# Changing a minibinder against molybdenum cofactor guanylyltransferase

The target is molybdenum cofactor guanylyltransferase from an Actinomycetota bacterium.

Target sequence, possibly a single domain: MFAVRIAARSTKWTERTDLSTGGFVLAGGKSTRFGGDKALAELGTRHMIDAVIASLRPVVDRISIVGGDPAIAFARHLSHIEDHEKHRGPWAALASVSAHVSDDMLVFVPCDVPLLRSETLIKLREAARLHGVSVARSESMIHWSVSAWTRHRLAEAIDAAASQNSLSLYSAIEPLKPDFVVVDEREMLNVNTPAELAIAASNLAELSDD

Starting minibinder: NRRFRRLRRRFRRALRAVLRQMRERGASDDEVRETYEEAQALFRRYMRMLARRYFGRDGDERFALLLQ

The predicted pose of the binder on its target:
């Protein structure tokens, strides 16, 4: 073990054989239905955003919180990326990330999908590595906010859309013909209301324990 | 089915916790009632989806039996 790691580093110092991956939790926007910040909604013994972070952790080398209250990231000892065009939608959040990072692969997840699994995120990352950009697709819909990119592909897409003041993720990404990764509908529950939080809380253990 | 009964029990527990938190944060009786009704409707839809996935063509009939 120790000798093998030393030897591997010794033989690989002049060659790069792996890609760095950044994970980005989109935390912008509040739901008025929660009476507070939905990222901090309680999901069992933790907050909703913490479930998303836990799913990302084995997939990426580092995690950043994008937009929202910087205190959320600080309390978790994570990096925070400010949304440079505040409140101009999630495409602007992706642009802010593109301007600040040097990771080879970028994985984006909103804070309101607490049932999303690490295995799905790995598939997204690998599809993006091969095709430049990938997006999650469930039986019922395409989840444009759940995406992975090569850094160069995202930078190119941001440059191509630079004249747009406000752009939905659908409008920005659909023309790029992303690779769609099929995901289980249960993983993609968006939690915006207390009722949806109850559903998420009841199903979290089932997805992990089956 | 034992799996569906277990899921229903977990849902009831989770819903009680959510409603309790709402009341502790000052939610009105009307807001709590609306959340309860919305959650019940969402859970029925979710159960129907699961029944269709597990039982295929027979899912709707099996879902109706699970409500008993």
């Amino acid at each position: 073990m120790f000798a093998v790691r030393i030897a591997a580093r010794s033989t690989k110092w002049t060659e790069r054989t792996d890609l760095s991956t950044g994970g980005f939790v989109l935390a912008g926007g509040k739901s008025t239905r929660f009476g507070g910040d939905k990222a901090l909604a309680e999901l069992g013994t933790r907050h909703m955003i913490d479930a998303v972070i836990a799913s990302l952790r084995p997939v990426v080398d580092r995690i950043s919180i994008v937009g929202g209250d910087p205190a959320i990231a600080f309390a978790r000892h994570l990096s925070h990326i400010e949304d440079h065009e505040k409140h101009r939608g999630p495409w602007a959040a992706l642009a802010s990330v593109s301007a600040h990072v040097s990771d080879d692969m970028l994985v984006f997840v909103p804070c309101d999908v607490p049932l999303l699994r690490s295995e799905t995120l790995i598939k997204l990352r690998e599809a993006a590595r091969l095709h430049g950009v990938s997006v999650a697709r469930s039986e019922s819909m395409i989840h444009w906010s759940v995406s992975a990119w090569t850094r160069h592909r995202l930078a190119e897409a941001i440059d191509a859309a630079a004249s747009q003041n406000s752009l939905s993720l659908y409008s920005a990404i659909e023309p790029l013909k992303p690779d769609f990764v099929v995901v289980d509908e249960r993983e993609m529950l968006n939690v915006n209301t207390p009722a949806e939080l109850a559903i998420a809380a009841s199903n979290l253990a089932e997805l992990s324990d089956d | 089915n034992r799996r569906f009964r277990r899921l229903r029990r977990r849902f009831r527990r989770a819903l009680r916790a959510v409603l309790r938190q709402m009341r502790e944060r000052g939610a009105s009786d009307d807001e709590v009632r609306e959340t309860y009704e919305e959650a019940q409707a969402l859970f029925r839809r979710y159960m129907r989806m699961l029944a269709r996935r597990y039982f295929g063509r027979d899912g709707d009939e099996r879902f109706a039996l699970l409500l008993q």

Every structure and binding outcome here is a prediction from a modeled interface, and none was measured.

## Helix 1 near target S202, and the end of helix 2

Binding strength for the R10N+Y36D+R53Y candidate was predicted to be lower than for its parent, the starting design. In binder helix 1, R10 had rested against target S202, and the shorter, neutral N10 touched both S202 and A205. In helix 2, R53 had only grazed target D184, whereas Y53 lay against target R186. Binder position 36 had no lasting contact in either form. These contacts did not explain the decline, and all three changes were dropped.

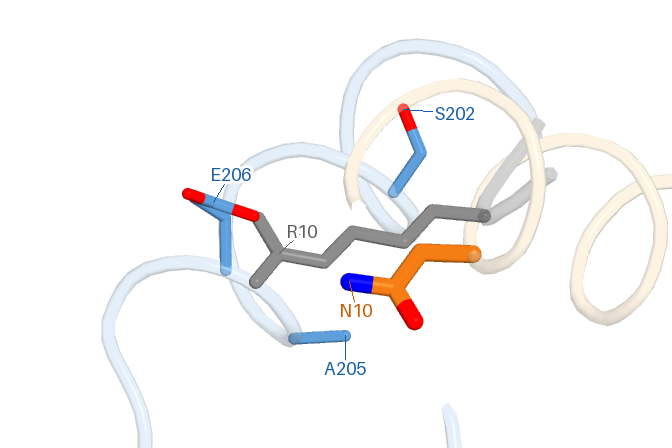
R10N near target S202, A205 and E206, with the old side chain in gray, the new one in orange and target residues in blue. In every panel, a dashed line is a polar contact in that particular model; the text goes by what most predictions agree on, which may be fewer bonds.

R12P+M49R+A64D on the binder sent predicted binding up relative to the parent. M49, in helix 2, had leaned on target E185. An arginine could in principle pair with that acid, but R49 held no steady contact in this model. Binder positions 12, in helix 1, and 64, in helix 3, stayed clear of the target, while binder Y46 gained contact with target I199. The cause of the improvement was unclear, and all three changes passed into the new parent.

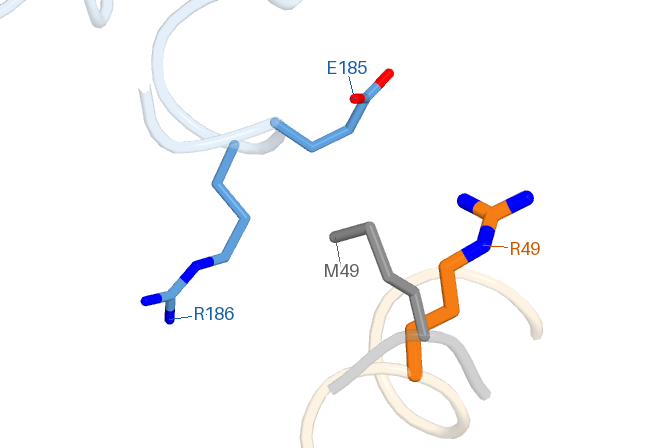
M49R beside target E185 and R186.

For this binder, R10N+D58E was predicted to help binding. R10 had touched target S202 and formed a salt bridge with target D209. N10 gave up the bridge, stayed against S202 and hydrogen-bonded to its backbone, a plausible benefit of a short amide side chain. Position 58, in binder helix 3, remained away from the target. Since R10N had also appeared in a weaker candidate, it could not take the credit alone. Both changes were carried forward.

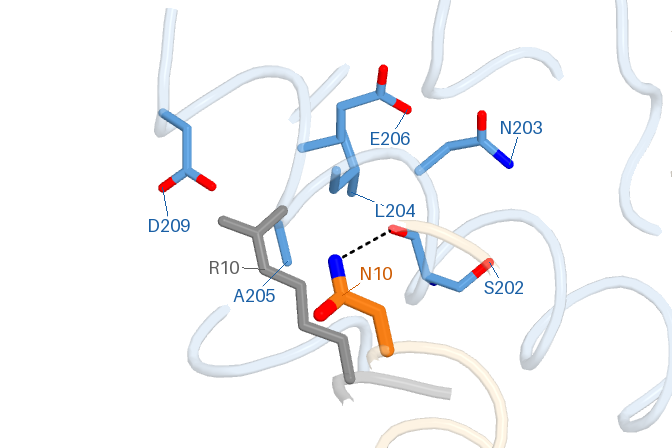
R10N alongside target residues S202 to E206 and D209.

## The hydrophobic center and its borders

L15V+V18W+R25K seemed to diminish predicted affinity severely. In the parent's helix 1, L15 touched target A198, V18 nestled against target P194, L197 and A198, and R25 merely brushed target L40 and E42. The candidate could not be placed reliably on the target, so its contacts were unknown. Tryptophan may have been too bulky for a spot that suited valine, although shortening L15 could also have contributed. The parent was kept.

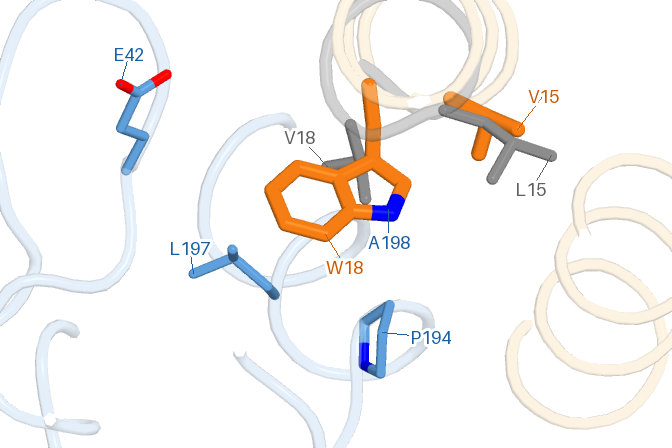
V18W and L15V with target E42, P194, L197 and A198.

T35V+L42E, both in helix 2, amounted to a downgrade in predicted binding. V35 touched target P194 just as T35 had. Binder L42 had covered target A195, E196 and I199, but the glutamate replacing it held only I199 and brought a negative charge close to E196. Binder F43 also lost its contact with I199. Charge repulsion and poorer hydrophobic coverage were the likely costs, and neither change was retained.

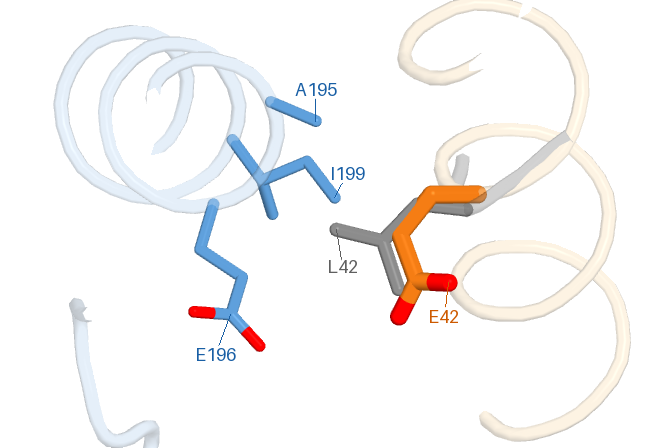
L42E facing target A195, E196 and I199.

With E38Q+Y46V, predicted binding weakened. Position 38 in helix 2 only skimmed target A195, whether it carried an acid or an amide. Farther along that helix, Y46 had laid its ring against target I199 and hydrogen-bonded to target N203. Valine, shorter and lacking a hydroxyl, hardly reached I199 and could not make that bond. Binder L50 also let go of target R186. New hydrogen bonds from binder Q21 and R25 to the target backbone apparently did not compensate, and the parent stood.

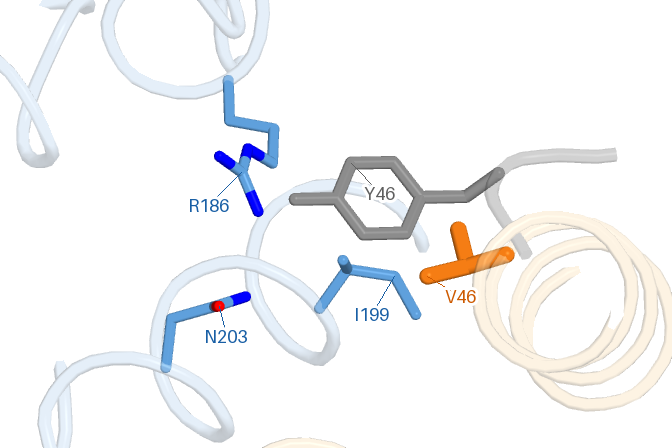
Y46V near target R186, I199 and N203.

Binding strength for the R6N+V18L+T35E candidate was predicted to be far lower than for the parent. Binder R6 had made only glancing contact with target E206, but V18 and T35 both met target P194, one from each helix. No dependable bound arrangement emerged for the candidate. A larger residue at 18, a charge beside the nonpolar proline, or both may have spoiled the fit. The changes were discarded.

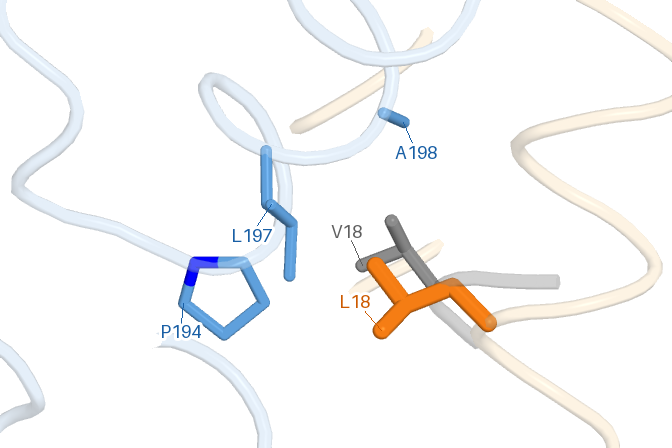
V18L against target P194, L197 and A198.

R3K+V18L on the binder sent predicted binding sharply down. R3, at the start of helix 1, had sat near the like charge of target R186, and K3 made no steady contact. L18 kept target P194 but lost the L197 and A198 contacts that valine had made. Nearby, binder A14 parted from target A201 and S202, and binder L15 from A198. This suggested that the longer side chain propped helix 1 away from the surface. Every enlargement at position 18 had now accompanied a large predicted loss, though never as a lone change. The parent was kept.

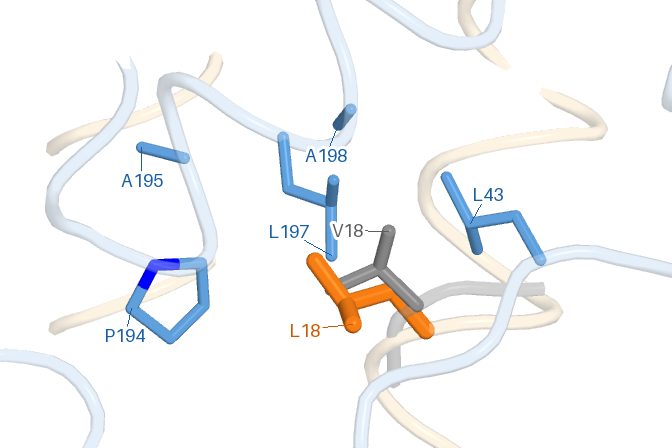
V18L among target L43, P194, A195, L197 and A198.

## The N-terminal turns of helix 1

For this binder, L7V+N10L was predicted to hinder binding severely. L7 had rested on target S202 and N203, which the shorter V7 scarcely reached. L10 still touched S202, but its hydrocarbon side chain could not reproduce asparagine's hydrogen bond to the backbone. Losing both features together probably loosened this end of the helix, and neither change was kept.

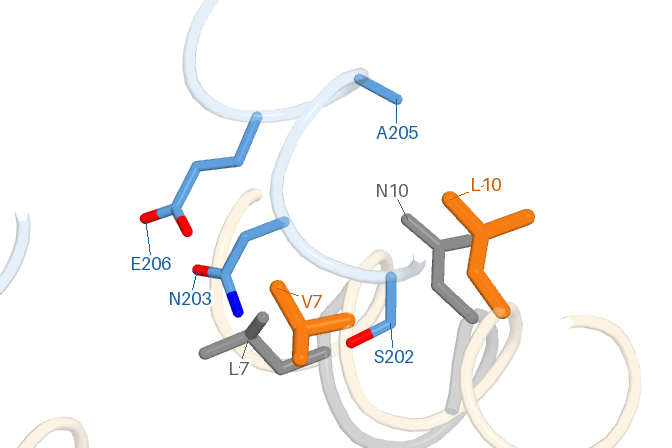
N10L and L7V beside target S202, N203, A205 and E206.

N10R+A41P seemed to leave predicted affinity about intact. The restored R10 touched target S202 without the backbone hydrogen bond, and position 41 in helix 2 stayed off the target. Elsewhere, binder F11 and F43 lost target I199, while F11 gained target A198 and binder Q21 and R25 gained hydrogen bonds to the target backbone. These shifts may have canceled out. The N10 hydrogen bond therefore looked dispensable in this setting, but the parent stayed as it was.

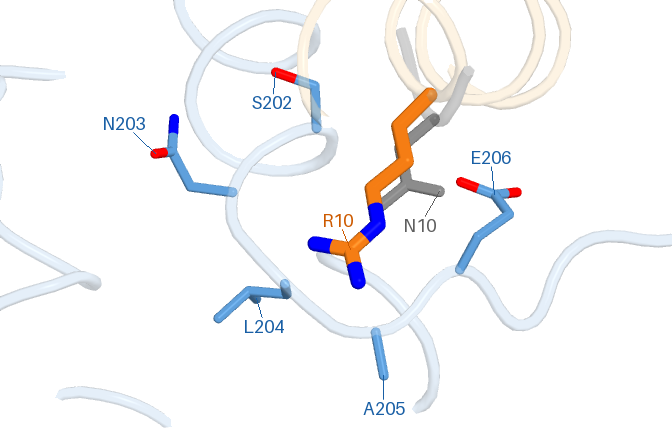
N10R next to target residues S202 to E206.

R6K+N10F counted as a downgrade in predicted binding. K6 settled against target E206, which R6 had only brushed. F10 gave up the hydrogen bond to the target S202 backbone and spread its ring across S202, A205, E206 and D209. Binder R9 also gained a salt bridge with D209. Broader contact thus brought no benefit, perhaps because a nonpolar ring is a poor partner for a largely polar, acidic patch. Both changes were dropped.

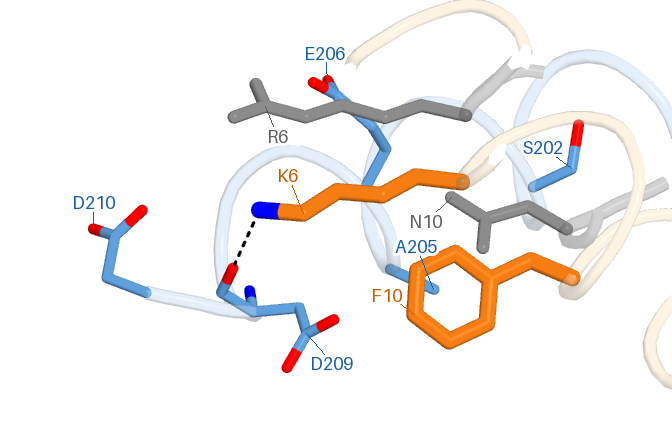
N10F and R6K with target S202, A205, E206, D209 and D210.

With R6H+L7F, predicted binding weakened. H6 lost the faint contact that R6 had made with target E206. F7 kept leucine's contacts with target S202 and N203 and also reached target I199. However, binder F43 and Y46 both lost I199, and binder L50 lost target R186. The larger ring may have crowded helix 2 off its usual seat. The parent remained, with a leucine at position 7 that neither the smaller nor the larger replacement had bettered.

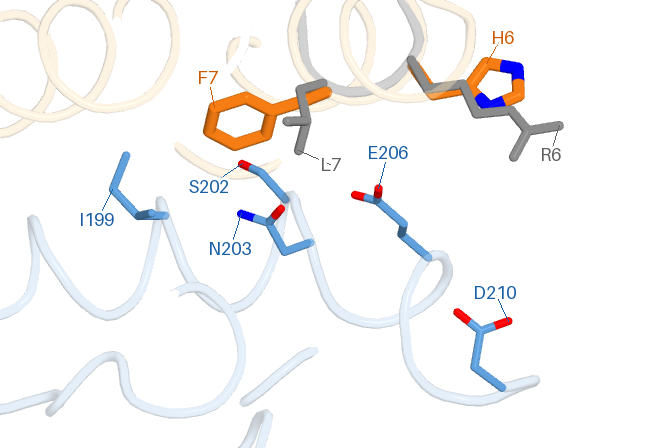
L7F and R6H near target I199, S202, N203, E206 and D210.

## Helix 2 and the target's acidic residues

Binding strength for the L42K+R53N candidate was predicted to be about level with the parent. Binder K42 exchanged leucine's contacts with target A195, E196 and I199 for a salt bridge with E196. R53 had by now formed a salt bridge with target D184, while lying close to the like charge of target R186. N53 lost both interactions and only grazed target E139 and E185. Each position plausibly traded a benefit against a cost. Lysine appeared to suit position 42 better than glutamate had, as expected beside an acid, but neither change was adopted.

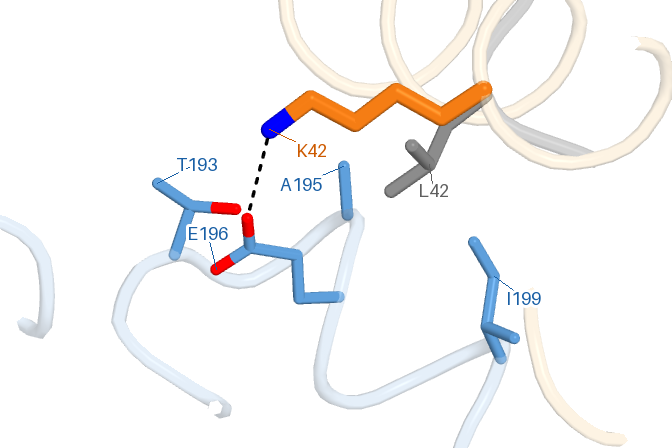
L42K facing target T193, A195, E196 and I199.

R53I on the binder sent predicted binding up, and here a single change was responsible. Isoleucine gave up the salt bridge with target D184, removed the positive charge near target R186, and lay against target E139 and E185. Binder Y54 gained a hydrogen bond to D184, so that acid still had a partner. Glutamates carry nonpolar carbons below their charged tips, which may have offered isoleucine a resting place. Tyrosine and asparagine had also removed the charge without a predicted gain, albeit alongside other changes, so fit probably mattered too. This candidate became the parent.

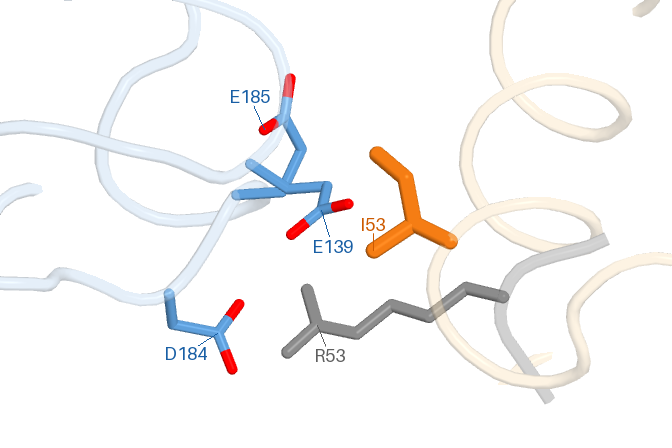
R53I with target E139, D184 and E185.

## Position 20 in helix 1

For this binder, R20A was predicted to be roughly binding-neutral. Neither the long, charged arginine nor the small alanine made lasting contact with the target, so there was probably little to gain or lose. The change was not carried forward.

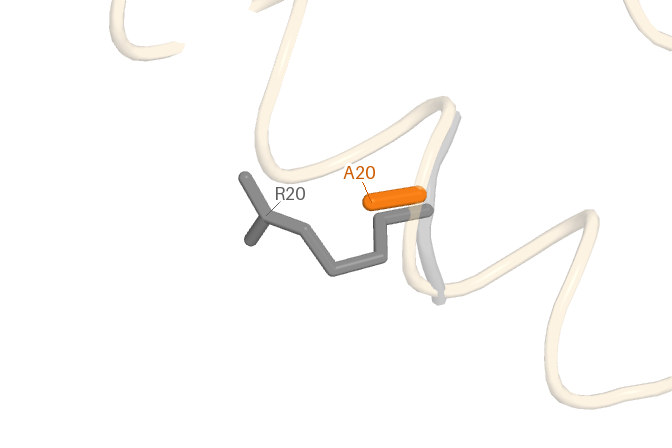
R20A, with no target residue close enough to be drawn.

## What the target wants from a binder

The best design overall carried R10N+R12P+M49R+R53I+D58E+A64D and was predicted to bind far better than the starting design.

Final minibinder: NRRFRRLRRNFPRALRAVLRQMRERGASDDEVRETYEEAQALFRRYMRRLARIYFGREGDERFDLLLQ

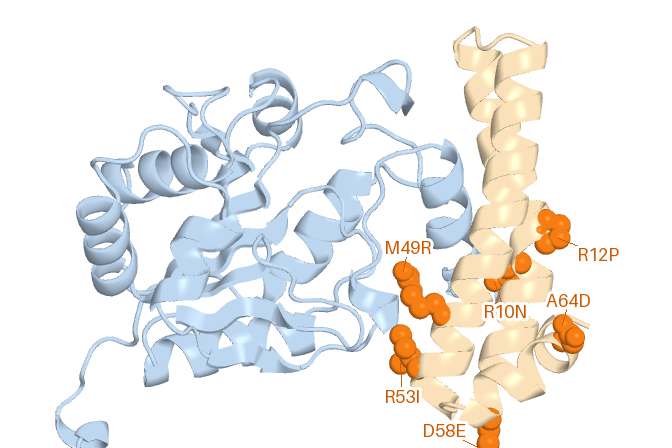
The whole final complex, with the target in pale blue, the binder in pale orange and side chains that differ from the start as orange spheres.

The predictions favored a close, mostly nonpolar fit along the target helix from P194 to N203. Binder A14, L15, V18, M22, T35 and A39 covered the stretch from P194 to S202, while binder F11, L42, F43 and Y46 gathered around I199. The preferred side chains were a small valine at 18, a medium-sized leucine at 7, and a tyrosine at 46 long enough to hydrogen-bond to target N203. Position 42 suited leucine and appeared to tolerate lysine.

At the edges, the predictions favored a polar residue at binder position 10, either asparagine or arginine, and isoleucine at 53, the only improvement shown by a change made alone. In the final model, binder R49 formed a salt bridge with target E185, binder Y54 hydrogen-bonded to target D184, and binder R13 paired with target D210.

The predictions argued against enlarging binder V18, resizing L7, shortening Y46, putting a hydrophobic residue at 10, or placing an acid beside target E196. Each of these warnings came from candidates with several changes, so each remains an inference.